The target is a serine hydrolase from Pseudomonadota.

Target sequence: MSLAVLAAATLLTASPAEAELQAAVAALPRSSAVHLEGRCLPQGRGAAVGLADADAGRPMTVDTPLRIASNTKTFTAATALRLWEQELLDLEAPIAGLIDPQLDALLRARGYDTGRITVRHLLTHSAGLYDHGSDPRFTQTLFGDPERRWSREDLVRLSMSYAGPQGAPGEKFLYSDTGYILLGDMIERITGQSLAAAVRDQLSLDRLGLASTWWEIMEPQPETAPDRARQFLGEREATGIDASMDLYGGGGLVMSARDMARFMAALFEGRVFARPETLAEMTRPGAHPGGDYYRMGLMAYGEGQAQAYWHSGFWGTVAYYSPGKGVAVAGVTVNQDGYRALDKQVQAQIDGFTPAVPCPGGMGR

Starting minibinder sequence: MSEKEKILSDSIWFLNFLMRQLKQIQEDLRELIEKNPNAHQSKKYSQLRQEIREVEKQIEKTIELIAEI

Backbone model:
Amino acid sequence: MSLAVLAAATLLTASPAEAELQAAVAALPRSSAVHLEGRCLPQGRGAAVGLADADAGRPMTVDTPLRIASNTKTFTAATALRLWEQELLDLEAPIAGLIDPQLDALLRARGYDTGRITVRHLLTHSAGLYDHGSDPRFTQTLFGDPERRWSREDLVRLSMSYAGPQGAPGEKFLYSDTGYILLGDMIERITGQSLAAAVRDQLSLDRLGLASTWWEIMEPQPETAPDRARQFLGEREATGIDASMDLYGGGGLVMSARDMARFMAALFEGRVFARPETLAEMTRPGAHPGGDYYRMGLMAYGEGQAQAYWHSGFWGTVAYYSPGKGVAVAGVTVNQDGYRALDKQVQAQIDGFTPAVPCPGGMGR
Amino acid sequence: MSEKEKILSDSIWFLNFLMRQLKQIQEDLRELIEKNPNAHQSKKYSQLRQEIREVEKQIEKTIELIAEI
Repeated sequence: MSLAVLAAATLLTASPAEAELQAAVAALPRSSAVHLEGRCLPQGRGAAVGLADADAGRPMTVDTPLRIASNTKTFTAATALRLWEQELLDLEAPIAGLIDPQLDALLRARGYDTGRITVRHLLTHSAGLYDHGSDPRFTQTLFGDPERRWSREDLVRLSMSYAGPQGAPGEKFLYSDTGYILLGDMIERITGQSLAAAVRDQLSLDRLGLASTWWEIMEPQPETAPDRARQFLGEREATGIDASMDLYGGGGLVMSARDMARFMAALFEGRVFARPETLAEMTRPGAHPGGDYYRMGLMAYGEGQAQAYWHSGFWGTVAYYSPGKGVAVAGVTVNQDGYRALDKQVQAQIDGFTPAVPCPGGMGR
Repeated sequence: MSEKEKILSDSIWFLNFLMRQLKQIQEDLRELIEKNPNAHQSKKYSQLRQEIREVEKQIEKTIELIAEI
């Protein structure tokens, strides 16, 4: 077989869907990666554009890791639900008996009724907790003192200094990073492990083959993982902000687009939970205002067969899974100001997905 | 530059960053409406409106921070 025939055969194997994805990703305004995989696309498909590190000339790939910020909440919630299905955690239990007594005291001193706030309220963002993560005073501190190390207690104390209760427990959806920091605390107390170790064990991350995934500070970078991307907020580089500012369950993971899509597929396709009822609980809408939008570590997008579950990360990450289409789509971009173009492209990929061959069955088959 | 001047500069920078985000969300909303005149009944419209409200809230708090300096 001649080299010309080999070259022609190689060129002829590119699908129209691969070429369309490559063109769409190449048009994104910032260095980015997008990856799709799932039961209806088992071989996966991905594309990347630009540089992970412009000074080093290192290309962006679908395996390039970066901070995923609030995309971590899907993992924290899934870990809590793994403990729930093992009867080690009751979703209806008050947090007063589950979180560190010092954290409980801080909340009570600020007027929170930790005897009425439940684990479910934290998971669904319906506890009435203020969100220190969205307060501009927190952002100011991060840029003014980027090397500062934060403990979990430091962050809770800071949140309590900003404001008190924003509503009654169970009253409404009100996103709070502080609430997921408390979930991280109770996971550590229940398991006796670091949050990173508990998440890795409970979700079987090693078995899932997530080669570019680790908890910053708490775990070493895997030896085979590429070096992570430098990350930006507009013209300001944020890579050097100490990881402890977003580490304790509201954030903390470093992941690639491939690993994000792979985890979403595993979660929804029966490779994470022991029981299908657990995933049903994770995706169940709450009756409170906003409970149809945010579930447990996931938001809902779309309708009917196009319905997907998703989450985003502050620095420019997003992941979706569509049960009806049997596909996950994840994207990462190195600059937060490119996030909206990235998310629009990721939504277009999932909305327009049609498997090349009939895709059999639902989960568990 | 004094600590006060740095805090003010960082806060103004962040305000400009938020204004750019708001502009982008508003452009996405305009594009959605242009493509579908009845889009205001969709989940996507509702999501974009919620994102606008959240960014507007952050802008208000950032202005308050600047005023305290």

Every structure and every effect on binding described here is computed rather than measured.

## Trial 1: Phe17Lys

Phe17, in the binder's first helix, rests against the target's Leu233 and Gln336. With Phe17Lys, predicted affinity falls sharply, and the starting design remains the current lead. No reliable bound arrangement emerges, so there are no new contacts to read. A flexible, charged side chain is probably a poor substitute for a ring that covers a leucine.

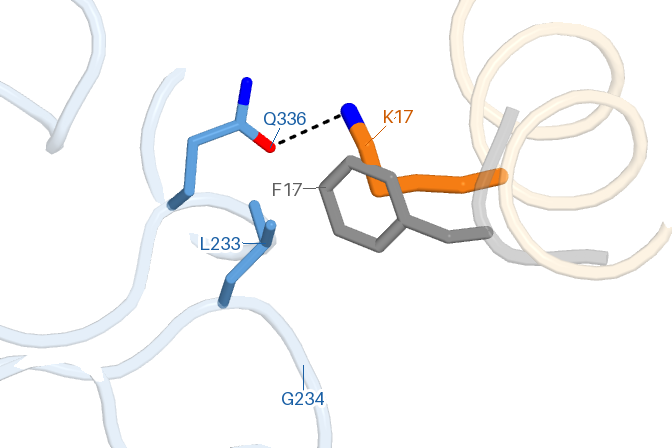
Phe17Lys beside the target's Leu233, Gly234 and Gln336, with the old side chain in gray, the new one in orange and target residues in blue. Each close-up shows one of several predicted models, with close polar atoms joined by dashes; a bond that most other predictions lack is treated as absent in the text.

## Trial 2: Phe14Tyr

Phe14Tyr adds a hydroxyl to a first-helix ring that touches the target's Thr139. Predicted affinity holds about level, and the edit is not kept. The tyrosine still meets Thr139 and also reaches the target's Phe143, which suggests room for the hydroxyl but little to gain from it.

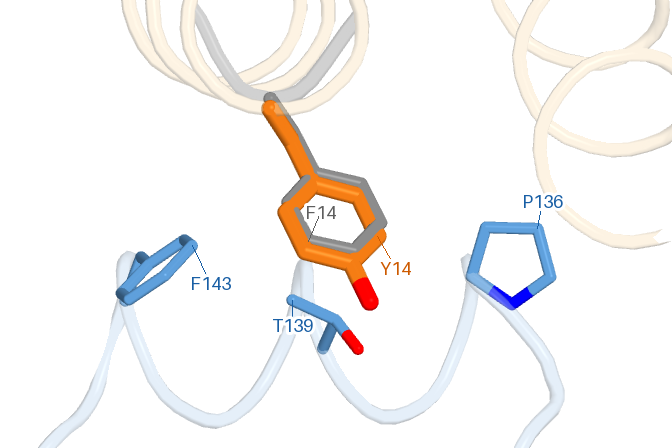
Phe14Tyr with the target's Pro136, Thr139 and Phe143.

## Trial 3: Ala67Lys

Ala67Lys changes a residue near the end of the binder's second helix that has no lasting contact with the target. Predicted affinity is essentially unchanged, so the current lead stays. The lysine finds no partner either, as would be expected away from the interface.

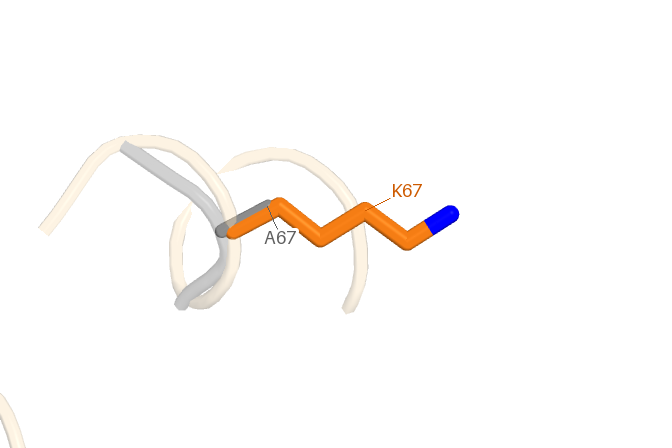
Ala67Lys, with no target residue close enough to draw.

## Trial 4: Gln47Ile + Leu65Glu

Both edits are in the second helix, where Gln47 grazes the target's Tyr293, Tyr301 and Trp310, and Leu65 lies against the target's Pro136. The pair brings a large fall in predicted affinity and is discarded. The binder can no longer be placed with confidence. Glutamate may spoil the nonpolar contact with Pro136, or branched isoleucine may fit poorly by the aromatic rings, but the trial cannot separate these effects.

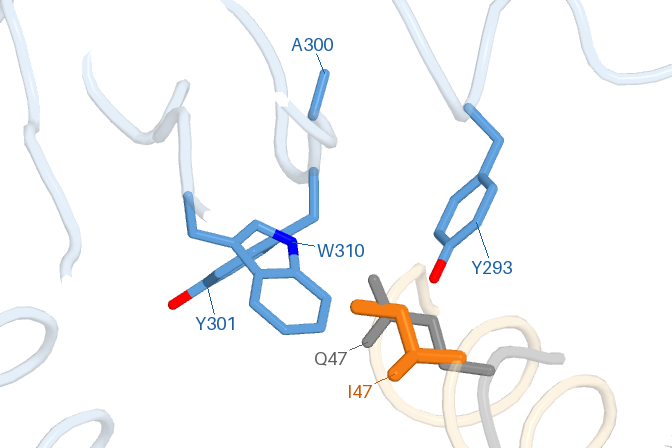
Gln47Ile with the target's Tyr293, Ala300, Tyr301 and Trp310.

## Trial 5: Asp28Ser + Glu31Asp

In the first helix, Asp28 forms salt bridges with the target's Arg340 and Lys344, and Glu31 also pairs with Lys344. Predicted affinity falls with Asp28Ser + Glu31Asp, and neither is retained.

Asp31 keeps its salt bridge, but Ser28 has no stable contact. The binder's Lys35 now sits near the like-charged Lys344, while its Gln58 gains a hydrogen bond to the backbone of the target's Ser134. Removing an acid from this basic patch is the likeliest cost, although shortening residue 31 may contribute.

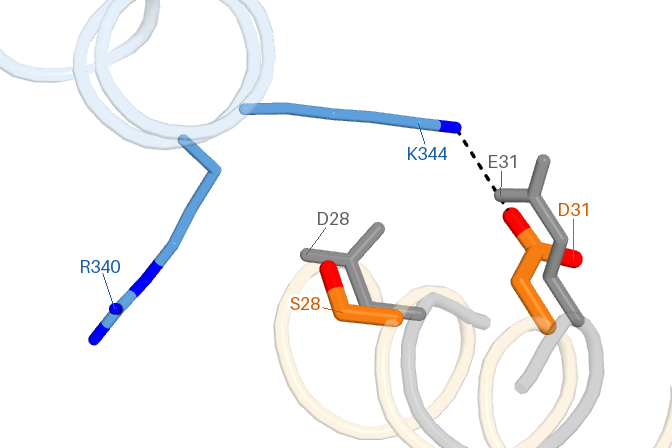
Asp28Ser + Glu31Asp with the target's Arg340 and Lys344.

## Trial 6: Asp10Glu

Asp10, early in the first helix, makes a salt bridge with Arg236 in a target loop. Asp10Glu lengthens the side chain and preserves its charge. Predicted affinity falls, so the starting design is still the current lead. The salt bridge survives, and the binder's Gln58 picks up a hydrogen bond to the backbone of the target's Ser134. These contacts do not explain the loss.

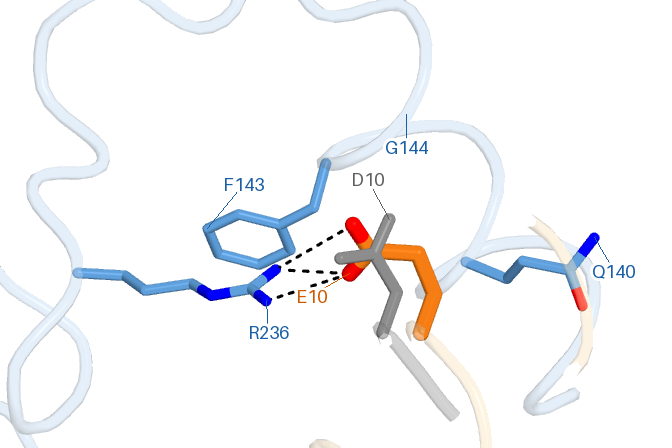
Asp10Glu with the target's Gln140, Phe143, Gly144 and Arg236.

## Trial 7: Asp10Phe

Asp10Phe replaces the same acid, the partner of the target's Arg236, with an aromatic ring. Predicted affinity rises, and this design becomes the current lead.

Phe10 nestles against the target's Thr139, Gln140, Phe143 and Arg236, while the binder's Trp13 gives up its contact with Phe143. Covering this surface appears to be worth more than the lost salt bridge. Exposed charge pairs compete with water and often contribute little, whereas a ring can bury nonpolar surface, including the stem of an arginine.

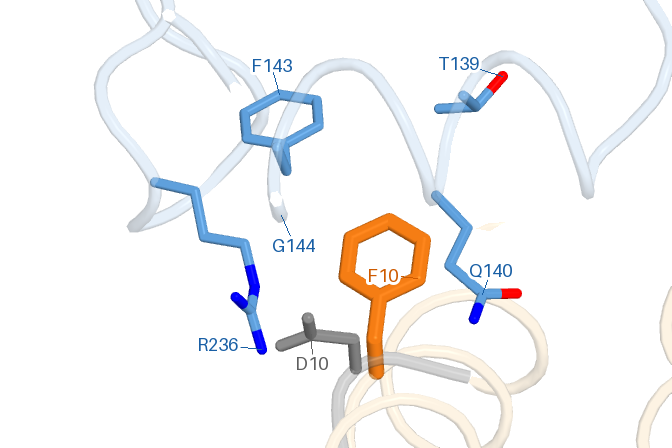
Asp10Phe with the target's Thr139, Gln140, Phe143, Gly144 and Arg236.

## Trial 8: Trp13Phe

In the current lead, first-helix Trp13 lies across the target's Leu233, Glu235 and Arg236 and hydrogen-bonds to Glu235. Trp13Phe leaves predicted affinity about where it was and is not adopted.

The smaller ring covers the same loop residues without the hydrogen bond, and the binder's Phe14 now reaches Leu233. Elsewhere, the binder's Phe10, Lys43 and Lys44 lose contacts with the target's Arg236, Asp292 and Tyr301, respectively. Aromatic packing seems to matter more at position 13 than the hydrogen bond does.

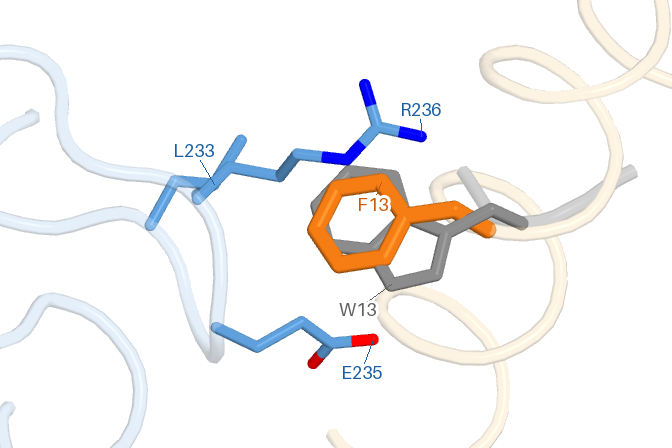
Trp13Phe with the target's Leu233, Glu235 and Arg236.

## Trial 9: Trp13Ala

Trp13Ala reduces the side chain spanning the target's Leu233, Glu235 and Arg236 to a methyl group. Predicted affinity falls steeply, and tryptophan stays. The prediction gives no dependable placement of the binder. Since phenylalanine is tolerated here, the probable cause is the loss of a broad ring that anchors the helix on this loop.

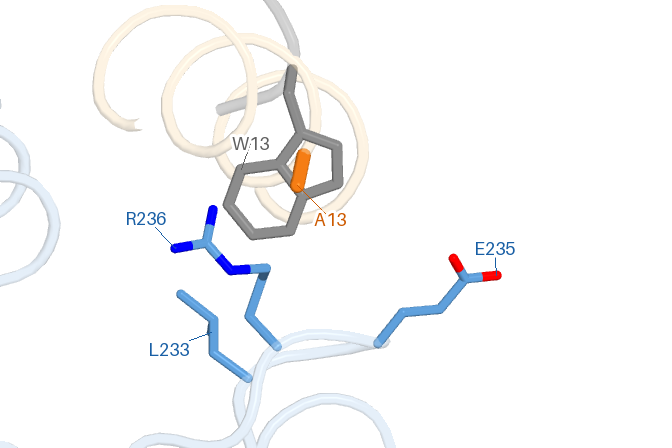
Trp13Ala with the target's Leu233, Glu235 and Arg236.

## Trial 10: Phe17Arg + Gln21Leu

Phe17 contacts the target's Leu233, Gly234 and Gln336, and Gln21, a helical turn further on, hydrogen-bonds to Gln336. Phe17Arg + Gln21Leu produces a fall in predicted affinity, and the current lead is unchanged.

Arg17 still touches Leu233 and now hydrogen-bonds to Gln336, while Leu21 leans on the target's Arg340. The salt bridge from the binder's Glu31 to the target's Lys344 disappears, as does the contact between the binder's Lys43 and the target's Gly302. A like-charge approach between the binder's Glu51 and the target's Asp343 goes too. Alongside Phe17Lys, this hints that position 17 prefers a ring to a positive charge, though Gln21Leu may share the blame.

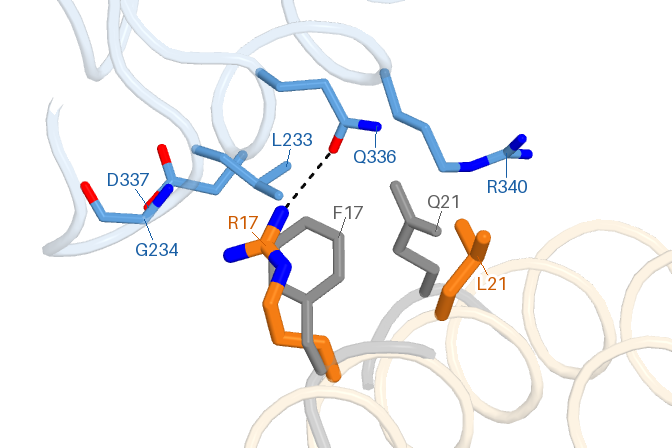
Phe17Arg + Gln21Leu with the target's Leu233, Gly234, Gln336, Asp337 and Arg340.

## Trial 11: Trp13Asp + Gln21Asn

These edits put an acid in place of the ring on the target's Leu233, Glu235 and Arg236, and shorten the amide that hydrogen-bonds to the target's Gln336. Predicted affinity falls a long way, so both are dropped.

Asp13 forms a salt bridge with Arg236, and Asn21 only brushes the target's Arg340. The binder seems to shift: its Ser9, Phe10 and Ser11 gain contacts, while its Lys43, Lys44 and Gln47 lose theirs with the target's Gly302, Tyr301 and Trp310. Given the result with Trp13Ala, losing the ring could account for much of the fall, but the share due to Asn21 is unknown.

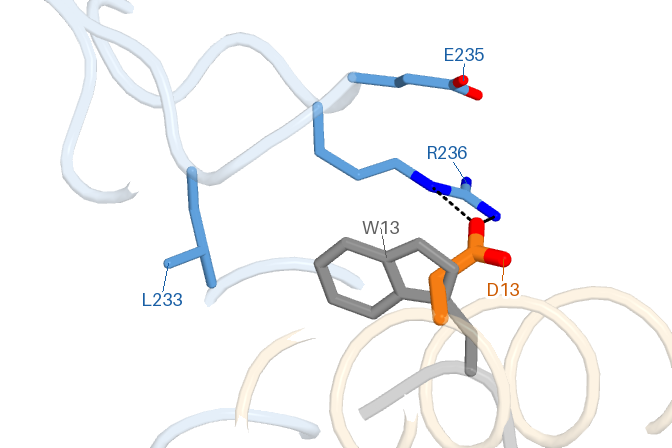
Trp13Asp with the target's Leu233, Glu235 and Arg236.

## Trial 12: Gln58Tyr

Gln58, in the second helix, makes only glancing contact with the target's Ser134. With Gln58Tyr, predicted affinity falls, and glutamine is retained.

The tyrosine settles against Ser134, the binder's Lys61 hydrogen-bonds to that serine, and the binder's Gln47 packs against the target's Tyr301. However, the hydrogen bond from the binder's Gln21 to the target's Gln336 is lost. The bulkier residue may nudge the binder out of its preferred position, though the contacts leave the cause uncertain.

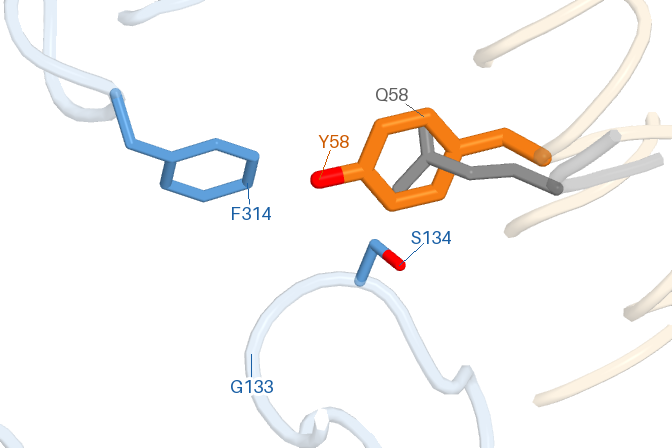
Gln58Tyr with the target's Gly133, Ser134 and Phe314.

## Trial 13: Gln47Lys

Gln47Lys introduces a positive charge at a second-helix position that, in the current lead, rests on the target's Trp310. Predicted affinity rises, and the variant takes over as the current lead, carrying Phe10 with it.

Lys47 keeps the Trp310 contact and adds a salt bridge to the target's Asp343, despite coming near the target's positively charged Arg340. Lysine probably suits the site because its hydrocarbon stem can lie on the ring while its tip reaches the acid. The isoleucine tried earlier offers neither that reach nor that charge.

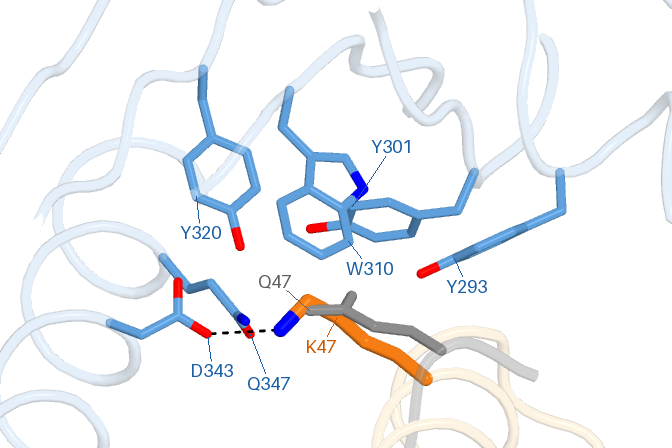
Gln47Lys with the target's Tyr293, Tyr301, Trp310, Tyr320, Asp343 and Gln347.

## Trial 14: Lys43Pro + Gln50Arg

Lys43, near the start of the second helix, touches the target's Tyr301, Gly302 and Glu303, and Gln50 lies against the target's Tyr293. Lys43Pro + Gln50Arg gives a rise in predicted affinity, and both edits join the current lead.

Pro43 stays on Tyr301 and Gly302 but no longer reaches Glu303, and Arg50 keeps the Tyr293 contact. Proline can steady the first turn of a helix, and arginine can interact favorably with an aromatic face. Either could explain the gain, as neither is tested alone.

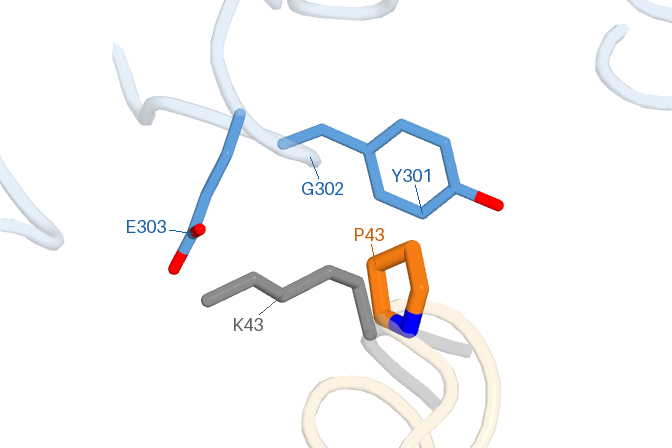
Lys43Pro with the target's Tyr301, Gly302 and Glu303.

## The best design and what the target wants

The best design carries Asp10Phe + Lys43Pro + Gln47Lys + Gln50Arg. Its predicted affinity is far above that of the start, and its interface is modelled with confidence.

Final sequence: MSEKEKILSFSIWFLNFLMRQLKQIQEDLRELIEKNPNAHQSPKYSKLRREIREVEKQIEKTIELIAEI

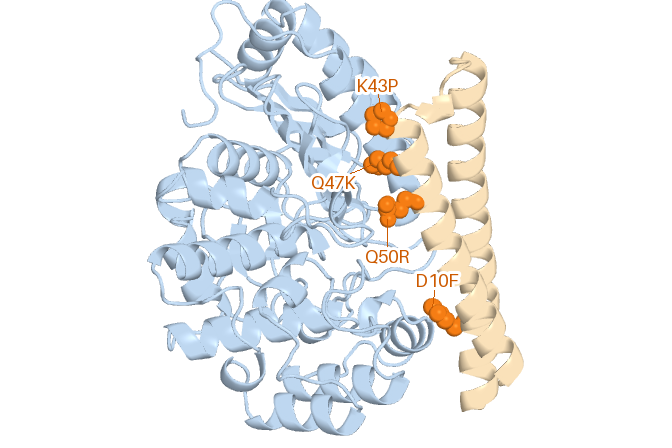
The final complex, with the target in pale blue, the binder in pale orange and side chains that differ from the start as orange spheres.

On the binder's first helix, the predictions favor aromatic rings at positions 10, 13, 14 and 17, covering the target's Thr139, Phe143 and the loop from Leu233 to Arg236. Phenylalanine does better than either acid at 10. Position 13 accepts tryptophan or phenylalanine, and 14 accepts phenylalanine or tyrosine. Further along, paired edits support keeping Gln21 for the target's Gln336, and Asp28 and Glu31 for its basic Arg340 and Lys344 patch.

On the second helix, the predictions favor lysine at 47, between the target's Trp310 and Asp343, and the combination of Pro43 and Arg50 beside the target's Tyr301 and Tyr293. Leu65 on the target's Pro136 looks worth keeping, though it is changed only as part of a pair.

They disfavor small or acidic residues at 13, positive charge at 17 and tyrosine at 58. Against this target, a salt bridge appears most useful when it adds to packing, as at 47, and a poor exchange for a ring, as at 10 and 13.